# Mutating a nanobody against a bacterial nucleotidyltransferase domain

A phenylalanine on a target loop was the hub of this site, surrounded by side chains from the nanobody's framework, CDR2 and CDR3. The target was a bacterial polymerase beta nucleotidyltransferase domain-containing protein. Nothing was tested at the bench: all structures and effects on binding were computed.

Target sequence: MTTEQQIVATFLPFAPEKIILFGSQAHGGNDEFSDIDLIIVYKTEKRFMDRLRDLYMAWNFSKAVDILAYTPDEFNMMIRENPFIQDAVANGKTLYARPH

Starting nanobody: QVQLQESGGGLVQAGGSLRLSCAASGRTDGIYAMGWFRQAPGKEREFVAAVNLFIGTTYNADSVKGRFTISRDNAKNTVSLQMNSLKPEDTAVYYCAARAVDDDQPIVHIYWGQGTQVTVSS

Predicted complex (target, then binder):
């Protein structure tokens, strides 16, 4: 399996609407904590911190990862209003999108 | 708002060791990753090592793998960088950094320390 296929398989149990791979430069700063940067969009009632904890607990690869975890409503607002997320989506790669 | 305080920098001969420490204070409850970056004169800042505080997993840049070890203090919001087998190429200002979530907002922030000088003489 490719790294991208492994990423999708890791997070499918969360029933995501979308998984986007993007570069670390799309974060809101000059940080490079990670080899892999992900936006994961899924329905949840959990707080942002608790979403991150759940998703990081599922991560089992040796590569460093940064995860942004949004509900569909939050993601829709971010792509309208947040330049960092706009850039990440525009220049990123959608690894998974739920069929309609 | 998070404040990061580095300590442990200094002058050391090649082959020697140093231990850097970084303590976080202020609103630390949202911190989920801490790490170290370095910047040598005339170069871009580069990643050195990090620890994910949710799961305890550590990550090292290839250039320091096997020589540097990042660890966290069980008392929480303190990380250390043990630097062994130091080379002149390791000479840089070392910055502590933290990634934090701000109170239920879906926003991640990065906080930086003031930096500590490490100088490795040949």
């Amino acid at each position: 399996m490719t790294t991208e296929q492994q990423i999708v398989a890791t997070f499918l149990p969360f029933a995501p609407e979308k998984i986007i791979l993007f570069g670390s430069q799309a974060h809101g700063g000059n940080d490079e904590f990670s080899d892999i940067d992900l936006i994961i969009v899924y329905k949840t009632e959990k707080r942002f911190m608790d979403r991150l904890r759940d998703l990081y607990m599922a991560w089992n690869f040796s590569k460093a990862v940064d995860i942004l975890a949004y509900t569909p409503d939050e993601f829709n607002m971010m792509i309208r209003e947040n330049p960092f997320i706009q850039d990440a989506v525009a220049n990123g790669k959608t690894l998974y999108a739920r069929p309609h | 708002q998070v404040q990061l305080q580095e300590s442990g920098g200094g002058l050391v001969q090649a082959g020697g060791s140093l231990r850097l420490s970084c303590a976080a204070s202020g609103r630390t409850d949202g911190i989920y990753a801490m790490g170290w970056f370095r910047q040598a004169p005339g170069k871009e800042r580069e990643f050195v090592a990090a620890v994910n505080l949710f799961i305890g997993t550590t990550y090292n840049a290839d250039s320091v793998k096997g020589r540097f070890t990042i660890s966290r203090d069980n008392a929480k919001n303190t990380v250390s960088l043990q630097m062994n087998s130091l080379k002149p190429e390791d000479t840089a200002v070392y910055y502590c950094a933290a990634r934090a979530v701000d109170d239920d907002q879906p926003i991640v922030h990065i906080y930086w320390g003031q930096g500590t000088q490490v100088t490795v003489s040949s």

Both chains are numbered sequentially, without an antibody scheme. Besides that loop residue, Phe33, the site included the target's Asp66 and Tyr70 on strands and a largely hydrophobic helical surface running from Phe48 to Met57. All mutations were in the nanobody, and each mutant was compared with the template, the best design up to that point.

## 1. Y32M and R99L

Tyr32 in CDR1 lay against target Leu52 and Tyr56, while Arg99 in CDR3 touched target Phe33 and formed a salt bridge with target Asp66. Replacing both was predicted to be severely damaging. The complex could not be modelled reliably, so no new contacts could be read. Losing an aromatic ring and a charge pair together may have been too costly.

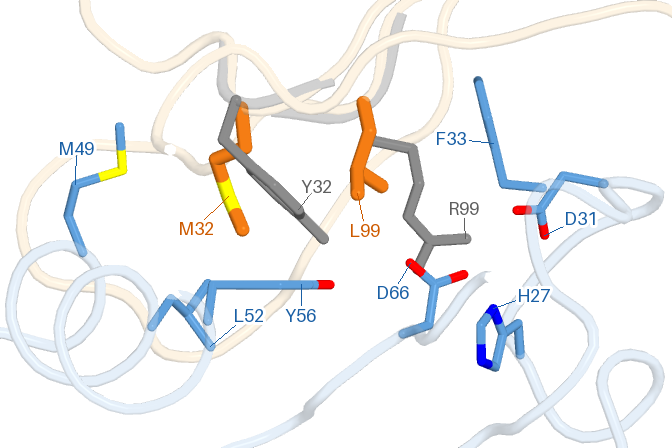
Y32M and R99L laid onto the earlier pose near target Phe33, Leu52, Tyr56 and Asp66, with old side chains gray, new ones orange and target residues blue. Here and below, any dashes link polar atoms that lie close in one sampled model; a bond that most other predictions lack is treated as absent in the text.

## 2. A33K and D103E

Neither Ala33 in CDR1 nor Asp103 in CDR3 had a lasting contact with the target. Predicted binding was improved, and this mutant became the template. Lys33 rested on target Phe33, hydrogen-bonded to the target's Val65 backbone and paired with its Asp66. Glu103 formed a salt bridge with target Arg47, as did framework Arg45 with target Asp31. The longer side chains probably reached opposite charges, though their contributions were not separated here.

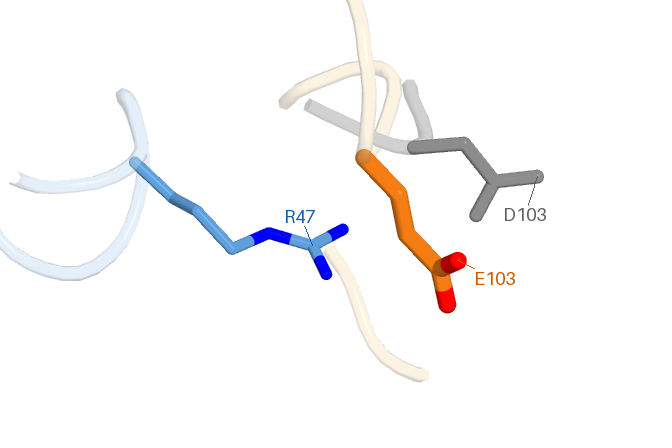
D103E beside target Arg47.

## 3. F54L and R99K

Phe54 in CDR2 covered target Met49, Leu52, Arg53 and Tyr56, and Arg99 still met target Phe33 and Asp66. The pair was predicted to be advantageous and was carried forward. Leu54 kept all those partners but Met49, and Lys99 preserved both the packing and the salt bridge. Nanobody Tyr32 now reached target Met49 and Lys33 reached target Tyr56, while Ile110 left target Phe33. Smaller side chains may have let their neighbours settle closer.

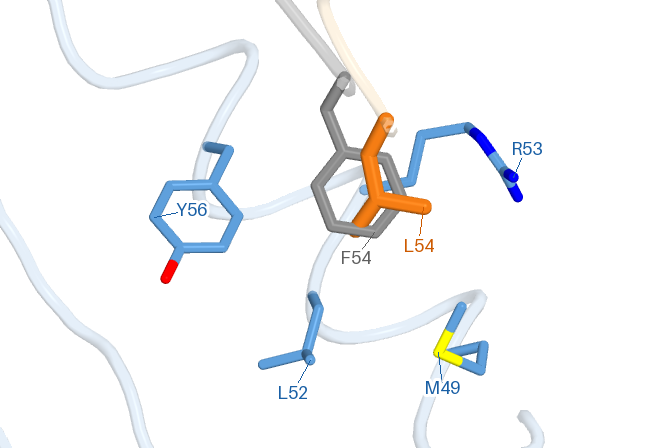
F54L among target Met49, Leu52, Arg53 and Tyr56.

## 4. I55F

Ile55 in CDR2 sat on target Tyr56 and Met57. Phenylalanine here was predicted to impair binding, and the template was kept. The ring added target Arg53, but nanobody Lys33 lost target Tyr56 and framework Phe37 lost target Asp31. The extra bulk probably disturbed packing beyond its own position.

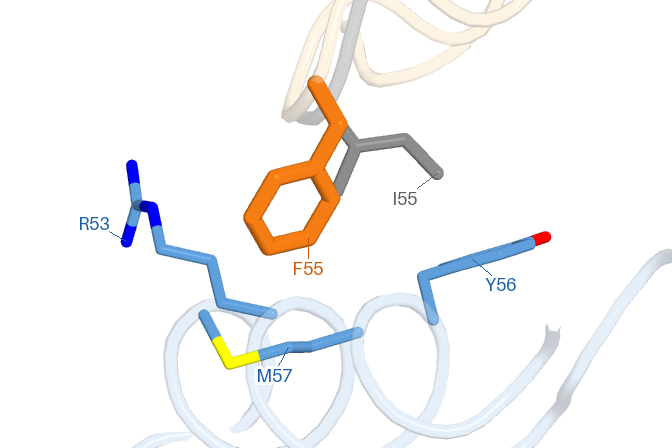
I55F with target Arg53, Tyr56 and Met57.

## 5. L54W

Leu54 lay against target Leu52, Arg53 and Tyr56. With tryptophan in its place, predicted binding was reduced. Trp54 also reached target Met49, and nanobody Glu103 gained contacts with target Phe48 and Met49. However, nanobody Tyr32 came away from target Met49 and Leu52, and Pro106 lost its backbone hydrogen bond to target Tyr70. The indole may have crowded Tyr32 off the helix.

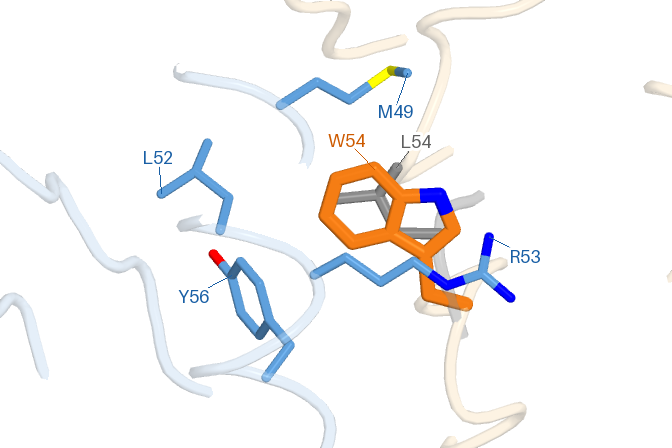
L54W against target Met49, Leu52, Arg53 and Tyr56.

## 6. G30P, Y32R and V101S

In CDR1, Gly30 grazed target Met49 and Tyr32 covered target Met49, Leu52 and Tyr56; in CDR3, Val101 touched target Phe48 and Met49. The combination was predicted to be damaging. Pro30 settled on Met49, and Arg32 hydrogen-bonded to the target's Tyr56 and Ile67 backbone, but Ser101 only brushed Met49 and nanobody Pro106 lost Phe48. Polar groups were probably a poor exchange for packing on this hydrophobic patch.

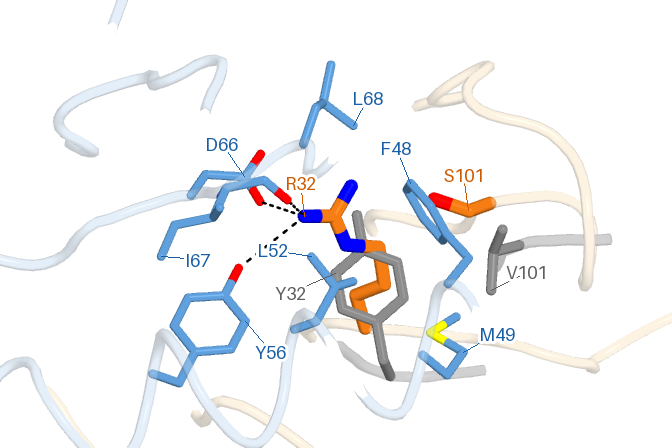
Y32R and V101S near target Phe48, Met49, Leu52, Tyr56 and Ile67.

## 7. Y32A and A98L

Tyr32 spanned target Met49, Leu52 and Tyr56, whereas Ala98 in CDR3 was at the fringe of target Phe33. These mutations were predicted to impair binding. Ala32 held no stable contact, and Leu98 engaged Phe33 no better than alanine had. The missing ring was the likelier cause, although it was not removed on its own.

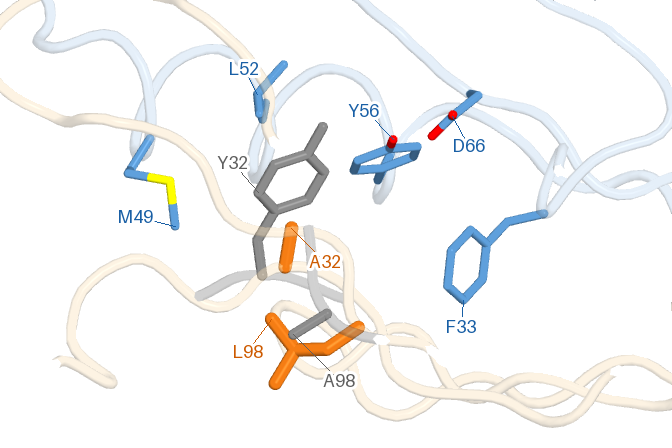
Y32A and A98L with target Phe33, Met49, Leu52 and Tyr56.

## 8. L54F, Y59F and E103I

Leu54 touched target Leu52, Arg53 and Tyr56, Tyr59 in CDR2 touched target Ala64, and Glu103 paired with target Arg47. Predicted binding was reduced for the triple mutant. Phe54 regained target Met49 and Phe59 extended to target Ser62 and Lys63, while Ile103 gave up the salt bridge. Broader packing was not enough, and the cost could not be assigned to any one mutation.

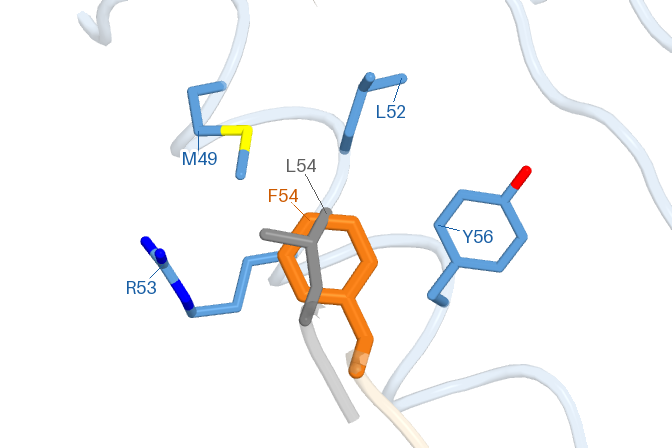
L54F beside target Met49, Leu52, Arg53 and Tyr56.

## 9. G30E and N52H

Gly30 and CDR2's Asn52 made only glancing contact, with target Met49 and Tyr56 respectively. The changes were predicted to be damaging. Glu30 stayed marginal. His52 packed against Tyr56, but nanobody Lys33 lost that same ring and Pro106 lost target Met78. The histidine may have competed with Lys33 for room.

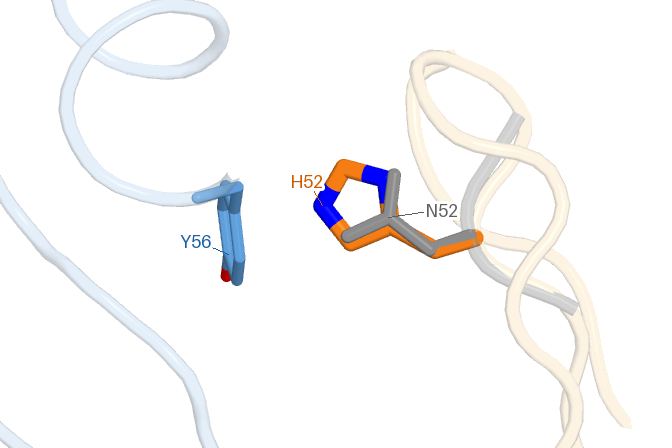
N52H next to target Tyr56.

## 10. E103Q

Glu103 formed a salt bridge with target Arg47. Its neutral counterpart was predicted to be tolerated, with binding essentially unchanged, and the template stayed. Gln103 had no persistent target contact, so the salt bridge seemed to contribute little. In hindsight, this pointed to Lys33 as the likelier source of the gain in mutant 2.

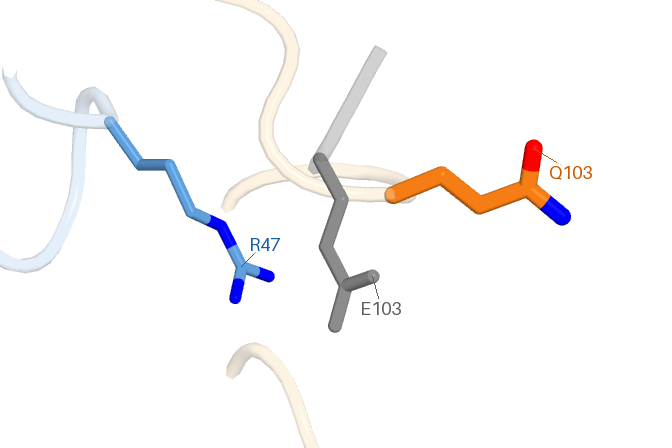
E103Q near target Arg47.

## 11. N52R and I110A

Asn52 skimmed target Tyr56, and Ile110 in CDR3 skimmed target Asp31. Predicted binding was sharply reduced. Arg52 lay on Tyr56 and, as with histidine, nanobody Lys33 lost it. Ala110 made no lasting contact, while nanobody Phe37 and Ala50 lost target Asp31 and Phe33 respectively. Crowding at one position and a gap at the other may have loosened the hold on the target loop.

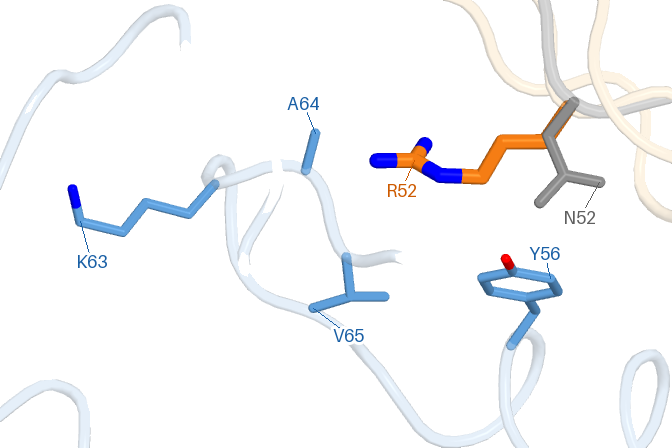
N52R with target Tyr56, Lys63, Ala64 and Val65.

## 12. D29N and L54E

Asp29 in CDR1 had no regular partner, while Leu54 rested on target Leu52, Arg53 and Tyr56. This pair was predicted to impair binding greatly. Asn29 remained unengaged. Glu54 touched target Met49 and made a backbone hydrogen bond to Arg53, but lost leucine's packing and formed no salt bridge. A carboxylate probably suited this hydrophobic surface poorly.

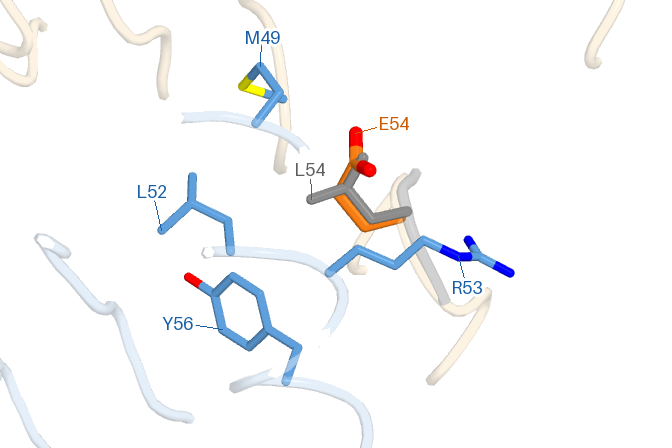
L54E among target Met49, Leu52, Arg53 and Tyr56.

## 13. L54Y and Y59F

Leu54 again started on target Leu52, Arg53 and Tyr56, and Tyr59 on target Ala64. The double mutant was predicted to be very damaging. Tyr54 kept leucine's partners and Phe59 added target Lys63, but nanobody Tyr32, Lys33 and Phe37 lost target Met49, Tyr56 and Asp31 respectively. As with tryptophan, a ring at position 54 may have displaced CDR1, though Y59F could have shared the blame.

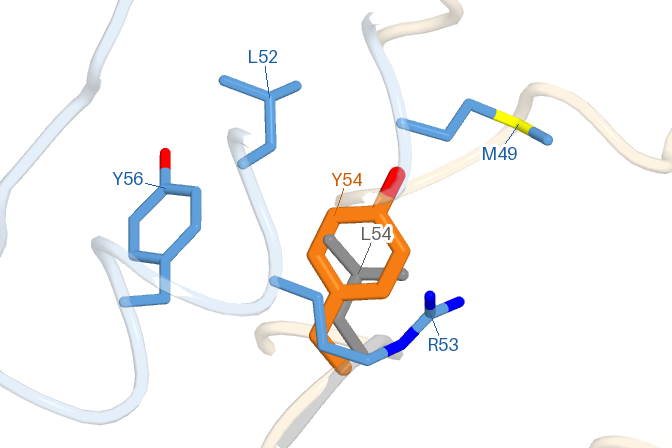
L54Y against target Met49, Leu52, Arg53 and Tyr56.

## 14. I107T

Ile107 in CDR3 only brushed target Met78. Threonine was predicted to improve binding, giving a new template. Thr107 itself merely grazed target Tyr70, and nanobody Pro106 lost Met78. Meanwhile Glu103 gained packing on target Phe48 and a hydrogen bond to its backbone, and Leu54 reached target Met49. The benefit was probably indirect, perhaps through a reseated CDR3.

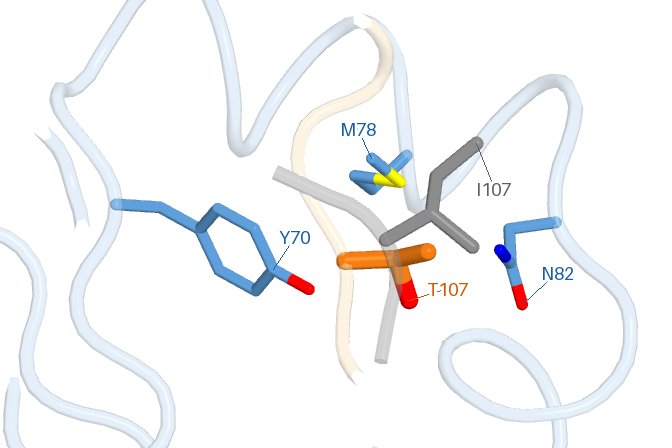
I107T near target Tyr70, Met78 and Asn82.

## 15. T57R, Q105K and P106L

Thr57 in CDR2 had no stable contact; in CDR3, Gln105 grazed target Met78 and Pro106 lay on target Phe48, Tyr70 and Glu74. Predicted binding was improved, and all three mutations entered the template. Arg57 hydrogen-bonded to the backbone of target Trp59, while Lys105 stayed peripheral. Leu106 kept proline's partners and made a backbone hydrogen bond to Tyr70, although nanobody Val108 lost Phe48. Either hydrogen bond could have helped; neither was isolated.

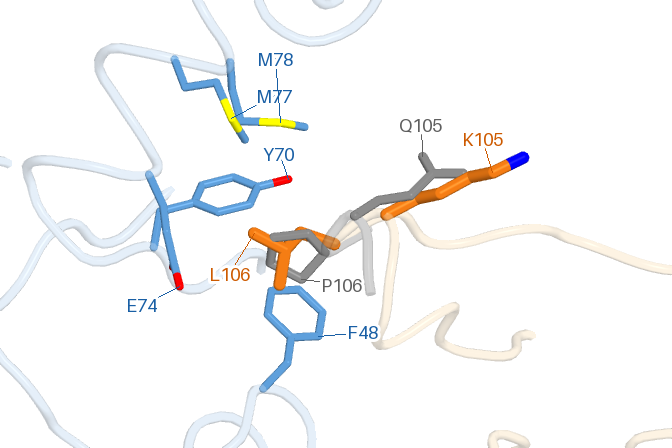
P106L and Q105K with target Phe48, Tyr70, Glu74, Met77 and Met78.

## 16. G35S and A98T

Gly35 in CDR1 and Ala98 both lightly touched target Phe33. Enlarging them was predicted to be damaging, so the template stood. Neither Ser35 nor Thr98 kept a target contact, and nanobody Lys33 lost both target Tyr56 and its hydrogen bond to the target's Val65 backbone. Even small additions here may have pushed the lysine out of place.

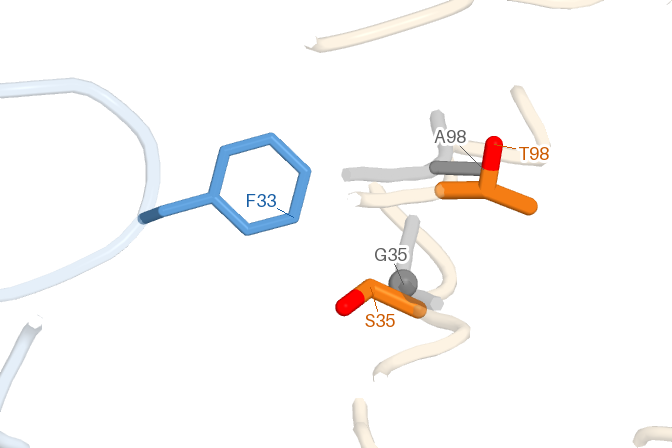
G35S and A98T around target Phe33.

## The best design

Mutant 15 was the best overall, carrying A33K, F54L, T57R, R99K, D103E, Q105K, P106L and I107T. Its interface was modelled with confidence, and its predicted binding was greatly improved over the starting nanobody.

Final nanobody: QVQLQESGGGLVQAGGSLRLSCAASGRTDGIYKMGWFRQAPGKEREFVAAVNLLIGRTYNADSVKGRFTISRDNAKNTVSLQMNSLKPEDTAVYYCAAKAVDEDKLTVHIYWGQGTQVTVSS

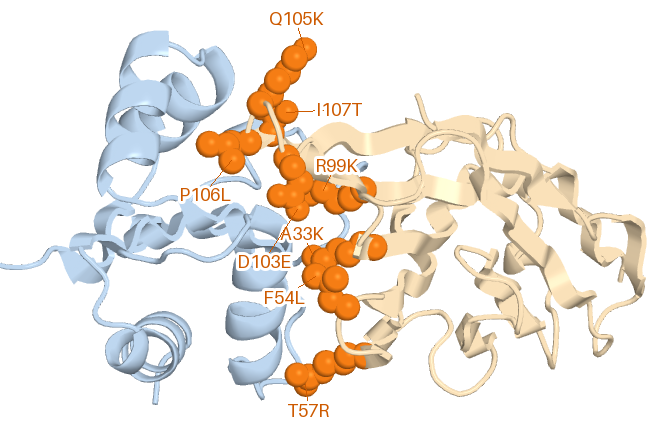
The whole final complex, with the target pale blue, the nanobody pale orange and side chains that differ from the start as orange spheres.

## What the target wants

The predictions favored enclosing target Phe33 with nanobody Phe37, Ala50, Ala97 and Ile110, together with the hydrocarbon stems of Lys33 and Lys99. Those long, positive side chains also paired with target Asp66.

On the target helix bearing Met49, Leu52 and Tyr56, they favored an aromatic nanobody Tyr32 alongside moderately sized aliphatic Leu54, Ile55 and Val101. Hydrophobic Leu106 and Val108 covered the target's Phe48, Tyr70 and Leu68. At the edges, threonine was preferred to isoleucine at nanobody position 107, Arg57 reached the target backbone, and the charge at 103 appeared dispensable.

The predictions disfavored rings at nanobody positions 54 and 55, an acid at 54, loss of Tyr32, and larger residues at 35, 52 and 98, though most of these were seen only alongside other mutations. A bigger side chain that gained contacts of its own while its neighbours lost theirs was generally predicted to be a poor trade.